# A minibinder against a predicted lactoylglutathione lyase

An arginine projects from a loop beside a stretch of β-strands rich in tyrosine, methionine and leucine. It marks the binding site on our target, a predicted lactoylglutathione lyase from Gammaproteobacteria. The binder has 70 residues and three helices. All structures and binding outcomes here are computed predictions, and none comes from an assay.

Target sequence: MKMNYFLFGTNDMRRSIAFYDAFFEGSGTNKIYSEGRMTLWANGEFMFGIVEPFDGEDATNGNGTMLGLNVDSSEEVERLYKKALDLGGASEGEPGMRSGRYAAYVRDLDKNKICLYVM

Starting binder: SKAKMEEALRIMKTAAEVLHAQEYGPMTDKEFEESALSIGDTVIKSYGMSDSESAALEKEFRKHIKRLMQ

A model of the two together, with the target as the first chain:
């Protein structure tokens, strides 16, 4: 079993696209689809997407849900953390050592939680 | 290279499967095929494939798209 794609919900597709286009810029994760209620970015390891819920109801961030993104260095953790905040995201934990790995925690504009870490 | 072609094809297939799971029902067969092929072209371009590599990837990807529509 391999996990190779993950989707977050959004209540404002245009705003969410702008956030993730800028967030992924220069990281090797590229936008490969953006039409209607879904946008996808991909690299050689996995695919990330944002969707408006199929049932037409409001998207929620799923309390207790978190996406972990393994990045190449502590510098990349710091860069992406700062970038997410500059793009209007929120901090859920500044870059630092936690249980033997360097990690930071952010929320996107729909309050979806992301952990950025290096081992 | 063979490794890069395999990686590109995996991304293309995954994207078509995600598109199928999320959008196929509201989409017609024609709309799905056009959208999937457009994604495939984007992925191929991002990998800088030669003409022969692109043709091989497109051939394999079209088989996958048709299988999803069945």
């Amino acid at each position: 079993m391999k996990m190779n794609y993950f989707l977050f919900g959004t209540n404002d597709m245009r705003r969410s696209i702008a956030f993730y286009d800028a967030f992924f810029e220069g990281s090797g994760t590229n936008k490969i689809y953006s039409e209607g209620r879904m946008t996808l970015w991909a690299n050689g390891e996995f695919m990330f997407g944002i969707v408006e819920p199929f049932d037409g109801e409001d998207a929620t961030n799923g309390n207790g849900t978190m996406l972990g993104l393994n990045v190449d260095s502590s510098e990349e953790v710091e860069r992406l953390y700062k970038k997410a905040l500059d793009l209007g995201g929120a901090s859920e934990g500044e870059p630092g050592m936690r249980s033997g790995r360097y990690a930071a925690y952010v929320r996107d504009l729909d309050k979806n939680k992301i952990c950025l870490y290096v081992m | 290279s063979k490794a890069k072609m395999e990686e590109a094809l995996r991304i293309m297939k995954t994207a078509a499967e995600v598109l199928h799971a999320q959008e196929y029902g509201p989409m017609t067969d024609k709309e799905f095929e056009e959208s999937a092929l457009s994604i495939g072209d984007t992925v191929i371009k991002s990998y800088g494939m030669s003409d022969s590599e692109s043709a091989a990837l497109e051939k394999e990807f079209r088989k996958h798209i048709k299988r999803l529509m069945q």

Each step makes one or more replacements in the parent, meaning the best binder so far, and is judged against it.

## Step 1: p.Val43Leu

Under p.Val43Leu, predicted affinity hardly moves. Valine in helix 2 rests against target Ile32, whereas the longer leucine only grazes it. Binder Thr14 and Thr42 also lose their packing against target Tyr5 and Ile32, respectively, at no evident cost. The parent keeps valine.

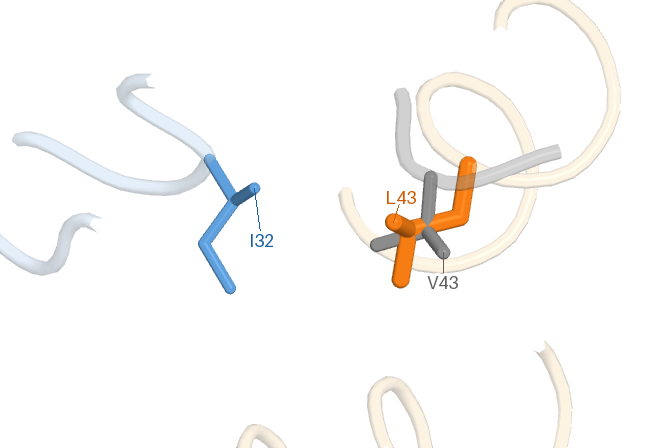
The site of p.Val43Leu with target Ile32, showing the old side chain in gray, the new one in orange and the target in blue. Dashes in these pictures mark polar contacts in a single prediction; some don't hold up in repeat predictions, and the text doesn't count them.

## Step 2: p.Ser38Arg

Modelled affinity after p.Ser38Arg stands above that of the parent. Serine at this helix 2 position has no steady partner, but arginine forms a salt bridge with target Glu35. Its reach and positive charge likely explain the gain, and the replacement is carried forward.

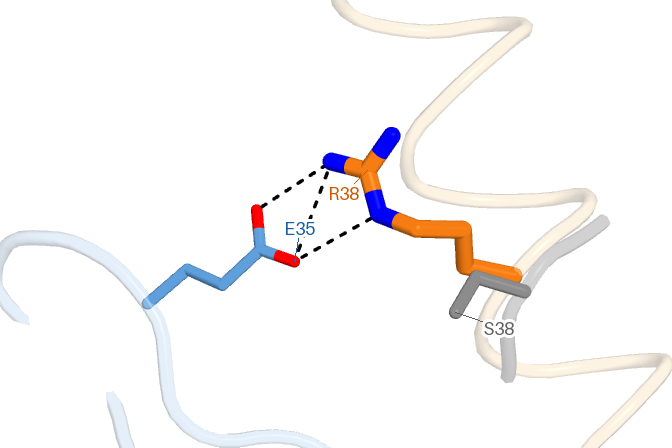
The replacement p.Ser38Arg beside target Glu35.

## Step 3: p.Leu19Phe

The prediction marks p.Leu19Phe as probably a worse binder. Both side chains pack from helix 1 against target Tyr33 and Met38, but with phenylalanine, binder Thr14 loses its hydrogen bond to target Asn4 and its contact with target Tyr5. The bulkier ring may shift the helix, and leucine stays.

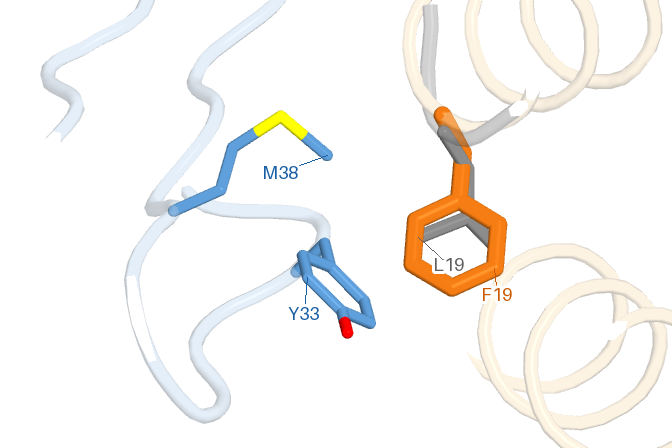
The replacement p.Leu19Phe with target Tyr33 and Met38.

## Step 4: p.Ser35Asp

Per the model, p.Ser35Asp probably impairs recognition of the target. Serine in helix 2 only brushes target Tyr33 and Glu35. Aspartate packs and hydrogen-bonds with that tyrosine, and binder Tyr24 gains contact with target Phe54. Added contacts do not explain a loss, though repulsion from target Glu35 might. The parent is unchanged.

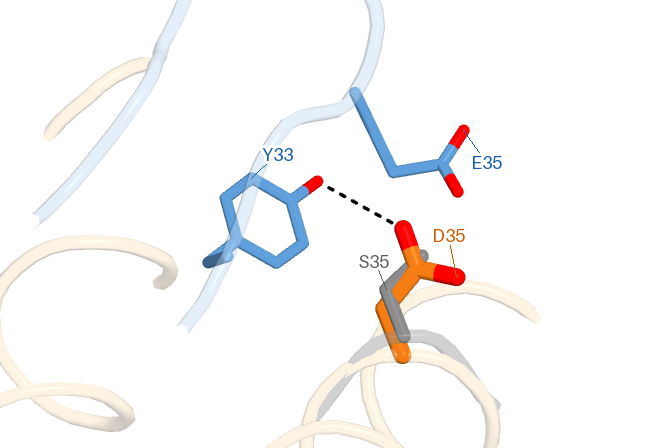
The replacement p.Ser35Asp near target Tyr33 and Glu35.

## Step 5: p.Ala15Lys

Predicted binding after p.Ala15Lys deteriorates sharply. Alanine in helix 1 sits against target Met47. With lysine, the binder cannot be placed reliably, so there are no new contacts to read. A long, charged side chain plausibly has no room on this nonpolar surface, and it is dropped.

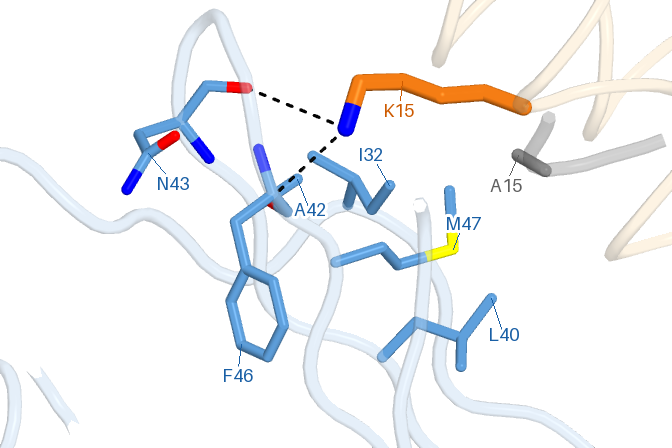
The replacement p.Ala15Lys among target residues including Ile32, Leu40, Ala42 and Met47.

## Step 6: p.Pro26Arg

If p.Pro26Arg is applied, binding is expected to go up. This loop position lies against target Phe54 before and after, and the new arginine brings a like charge near target Arg37. The contacts leave the gain unexplained, although a freer loop or a cation–π interaction could outweigh the repulsion. Arginine joins the parent.

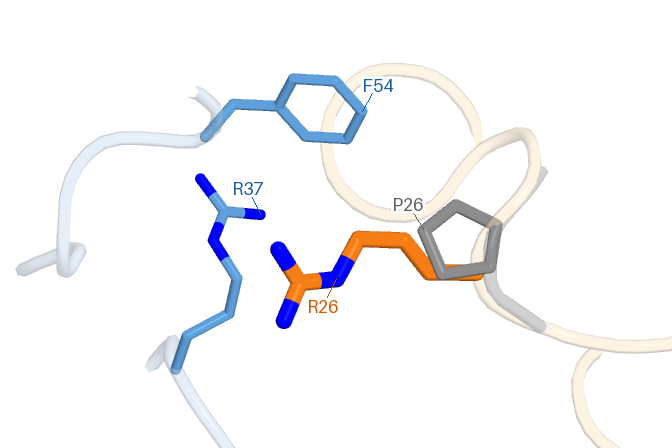
The replacement p.Pro26Arg with target Arg37 and Phe54.

## Step 7: p.Ala15Gly

Under p.Ala15Gly, computed affinity moves upward. Alanine's packing against target Met47 gives way to faint contact with target Leu40 and Met47, while binder Thr42 settles onto target Ile32. Glycine usually costs helix stability, but here it may let the binder sit closer, a reading that also fits the lysine result. Glycine is kept.

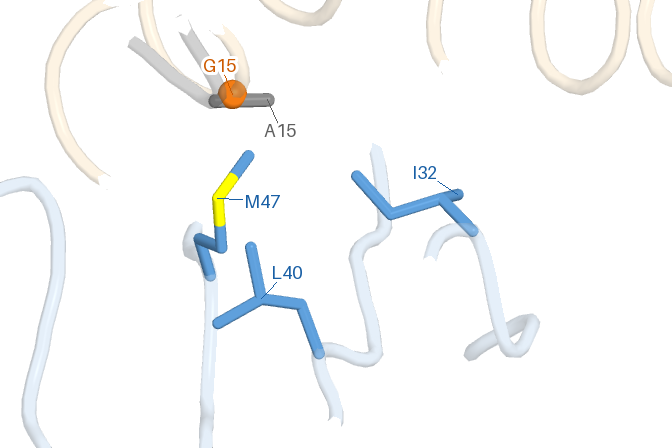
The replacement p.Ala15Gly facing target Ile32, Leu40 and Met47.

## Step 8: p.Glu23Tyr

Predicted affinity after p.Glu23Tyr falls below the parent's. Glutamate in helix 1 lies along target Arg37 and forms a salt bridge with it. Tyrosine instead hydrogen-bonds to the backbone of target Glu35 and Arg37 and contacts target Met38. These gains apparently do not repay the lost charge pair, so glutamate remains.

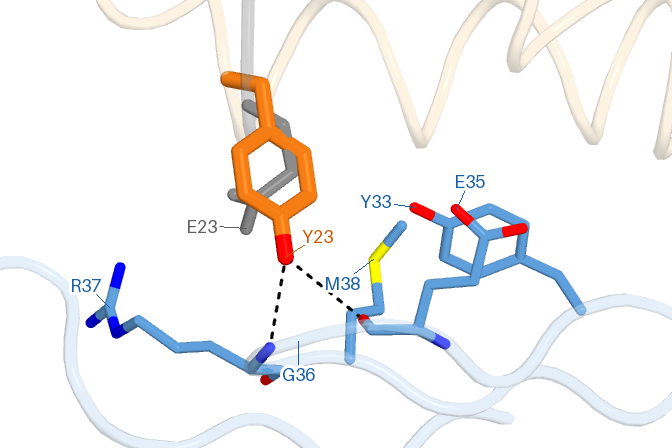
The replacement p.Glu23Tyr with target Tyr33, Glu35, Gly36, Arg37 and Met38.

## Step 9: p.Arg38Met

By prediction, p.Arg38Met probably makes a worse binder. The salt bridge to target Glu35 disappears, and methionine scarcely meets that residue. Since methionine is long but neutral, charge seems to matter here more than length alone. Arginine is retained.

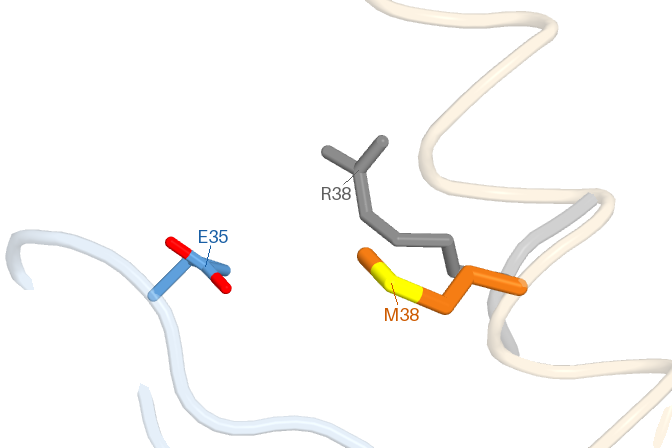
The replacement p.Arg38Met beside target Glu35.

## Step 10: p.Gln22Glu

Per the model, p.Gln22Glu probably leaves recognition intact. Either residue in helix 1 packs against target Leu7 and Met38 and makes a backbone hydrogen bond with target Arg37. A second hydrogen bond to that arginine becomes a salt bridge, whose benefit may be offset by the cost of stripping water from a carboxylate. Glutamine stays.

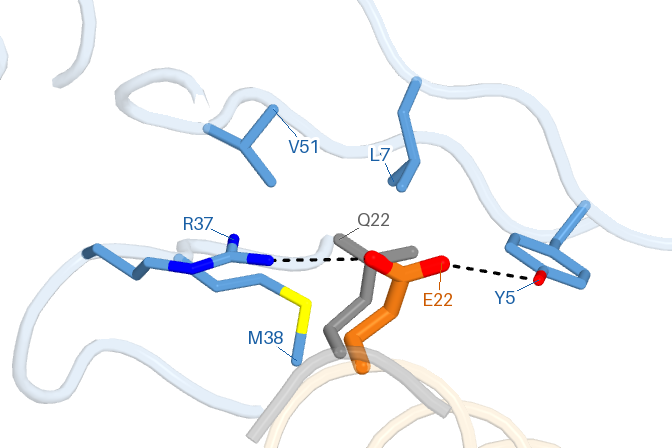
The replacement p.Gln22Glu among target Tyr5, Leu7, Arg37, Met38 and Val51.

## Step 11: p.Tyr47His

Modelled binding after p.Tyr47His remains comparable. Tyrosine in helix 2 only skims target Gly44, and histidine holds no lasting contact, so there seems little to lose. The replacement is not adopted.

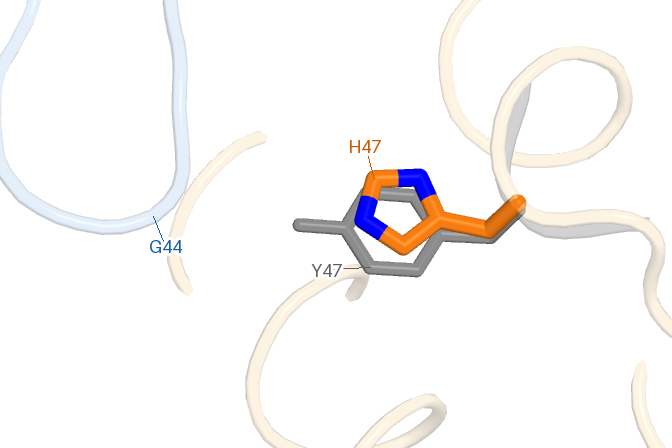
The replacement p.Tyr47His near target Gly44.

## Step 12: p.Ile65Leu

If p.Ile65Leu is applied, binding is expected to stay flat. Neither residue engages the target from this helix 3 position, and the two are chemically similar. The parent keeps isoleucine.

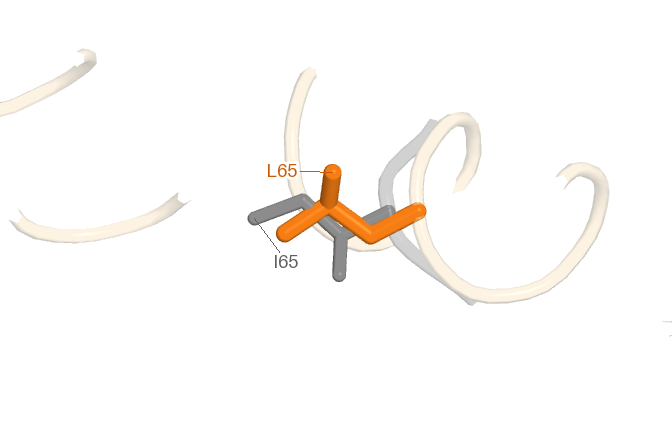
The replacement p.Ile65Leu, with no target residue near enough to draw.

## Step 13: p.Glu7His

Under p.Glu7His, predicted affinity moves downward. Glutamate in helix 1 rests on target Gly44, and histidine keeps that contact while adding a hydrogen bond to the glycine's backbone. The contacts do not account for the decline, which may reflect the lost negative charge. Histidine is set aside.

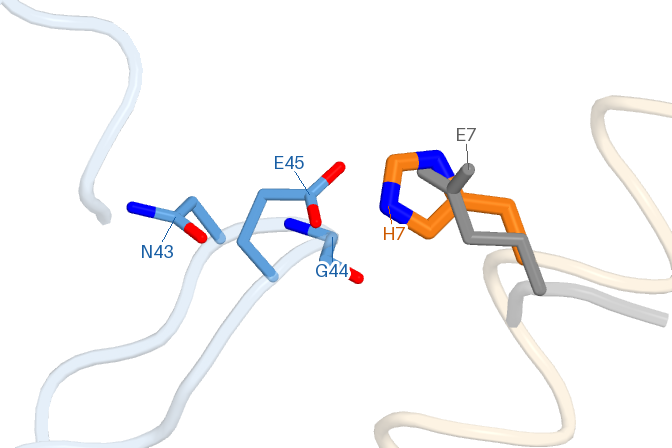
The replacement p.Glu7His with target Asn43, Gly44 and Glu45.

## Step 14: p.Thr42Gly

Computed affinity after p.Thr42Gly stands about level with the parent's. This helix 2 position gives up most of its contact with target Ile32, and binder Leu19 leaves target Tyr33. Meanwhile binder Ile11, Arg38 and Ser46 gain packing against target Gly44, Glu35 and Asn30, respectively. The changes may cancel out, and threonine stays.

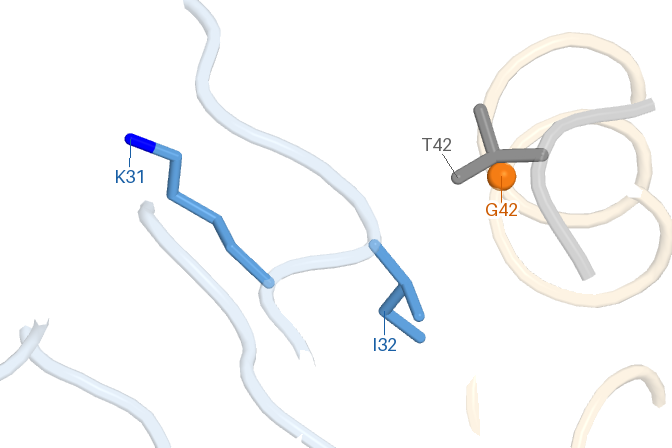
The replacement p.Thr42Gly beside target Lys31 and Ile32.

## Step 15: p.Glu7Gly

The model marks p.Glu7Gly as probably a worse binder. Glycine loses the contact with target Gly44, yet histidine keeps it and also fares worse. Glutamate's charge or its greater preference for a helix could explain both results. It remains in the parent.

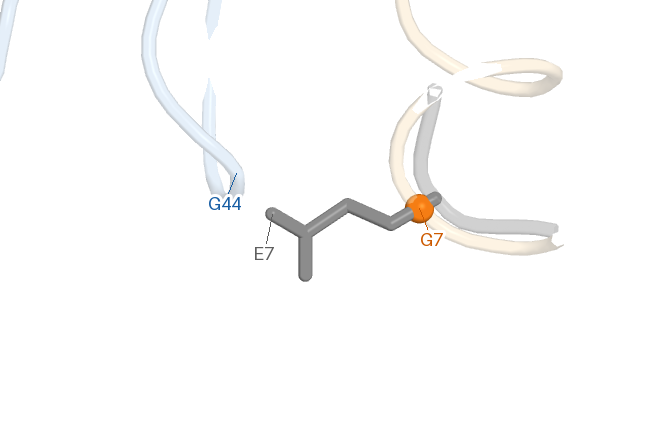
The replacement p.Glu7Gly near target Gly44.

## Step 16: p.Val18Pro, p.Ala55Lys and p.Arg67Lys

Per the model, p.Val18Pro, p.Ala55Lys and p.Arg67Lys together probably impair recognition severely. Proline keeps valine's contacts with target Tyr5, Met38 and Leu40, and the two helix 3 positions have no steady target partner before or after. Binder Thr14, Glu17 and Gln22 even gain contacts with target Asn4, Tyr5 and Val51, respectively.

Contacts thus offer no explanation. Proline lacks the amide hydrogen that a helix needs and may distort helix 1, but its effect is not isolated. All three replacements are dropped.

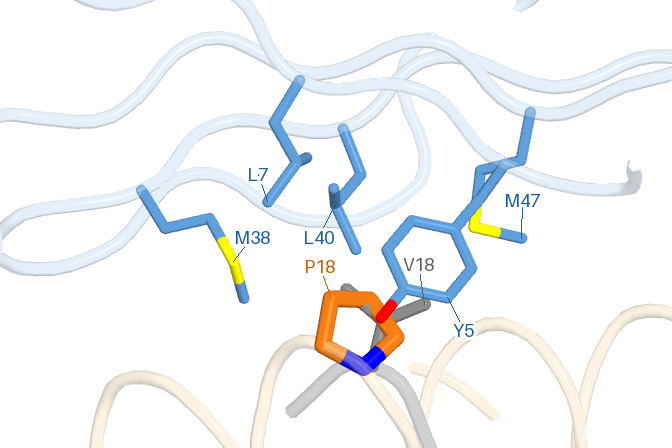
The replacement p.Val18Pro among target Tyr5, Leu7, Met38, Leu40 and Met47.

## Step 17: p.Thr14Ile, p.Ser35Ala and p.Ser46Ile

Predicted binding after p.Thr14Ile, p.Ser35Ala and p.Ser46Ile improves. In helix 1, Ile14 keeps threonine's contact with target Met47 and adds target Asn4 and Tyr5. In helix 2, Ala35 grazes target Tyr33 and Glu35 as serine does, while Ile46 reaches target Asn30 from a previously unengaged position.

Broader packing by the isoleucines and alanine's preference for a helix could each contribute, so the credit cannot be divided. All three are carried forward.

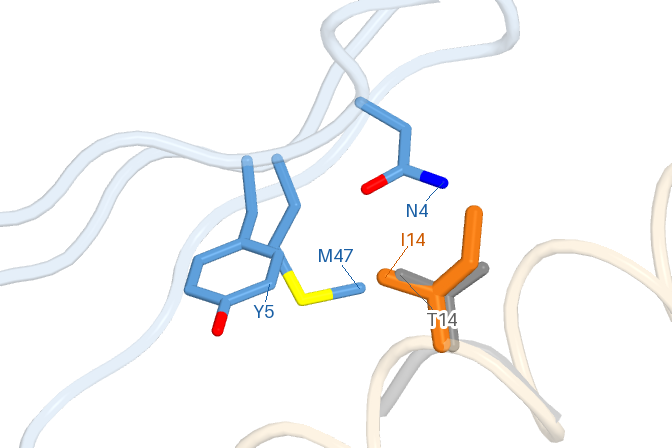
The replacement p.Thr14Ile with target Asn4, Tyr5 and Met47.

## The resulting binder

The best design combines p.Thr14Ile, p.Ala15Gly, p.Pro26Arg, p.Ser35Ala, p.Ser38Arg and p.Ser46Ile. It is predicted to bind far better than the starting binder, and its interface is modelled with confidence.

Final sequence: SKAKMEEALRIMKIGAEVLHAQEYGRMTDKEFEEAALRIGDTVIKIYGMSDSESAALEKEFRKHIKRLMQ

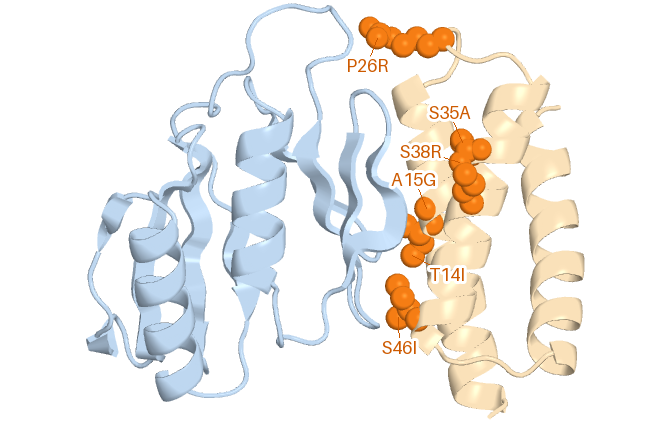
The whole final complex, with the target in pale blue, the binder in pale orange and side chains that differ from the start as orange spheres.

## What this target wants

Along helix 1, the predictions favor aliphatic side chains around one very small residue. Binder Ile14, Val18 and Leu19 cover target Tyr5, Leu7, Tyr33, Met38, Leu40 and Met47, and glycine is the best residue tried at binder position 15. From helix 2, Ile39, Thr42, Val43 and Ile46 lie along target Tyr33, Ile32 and Asn30, with some latitude at binder positions 42 and 43.

Around this patch, they favor complementary charges: binder Glu23 for target Arg37, and binder Arg38 for target Glu35. They also prefer binder Arg26 against target Phe54 and binder Glu7 by target Gly44, while binder position 22 accepts glutamine or glutamate.

In the binder, the predictions argue against lysine at 15, phenylalanine at 19, aspartate at 35, giving up the charges at 7, 23 or 38, and probably proline at 18. Several disfavored variants gain contacts, so weigh each new contact against the charge, space and helix geometry it may cost.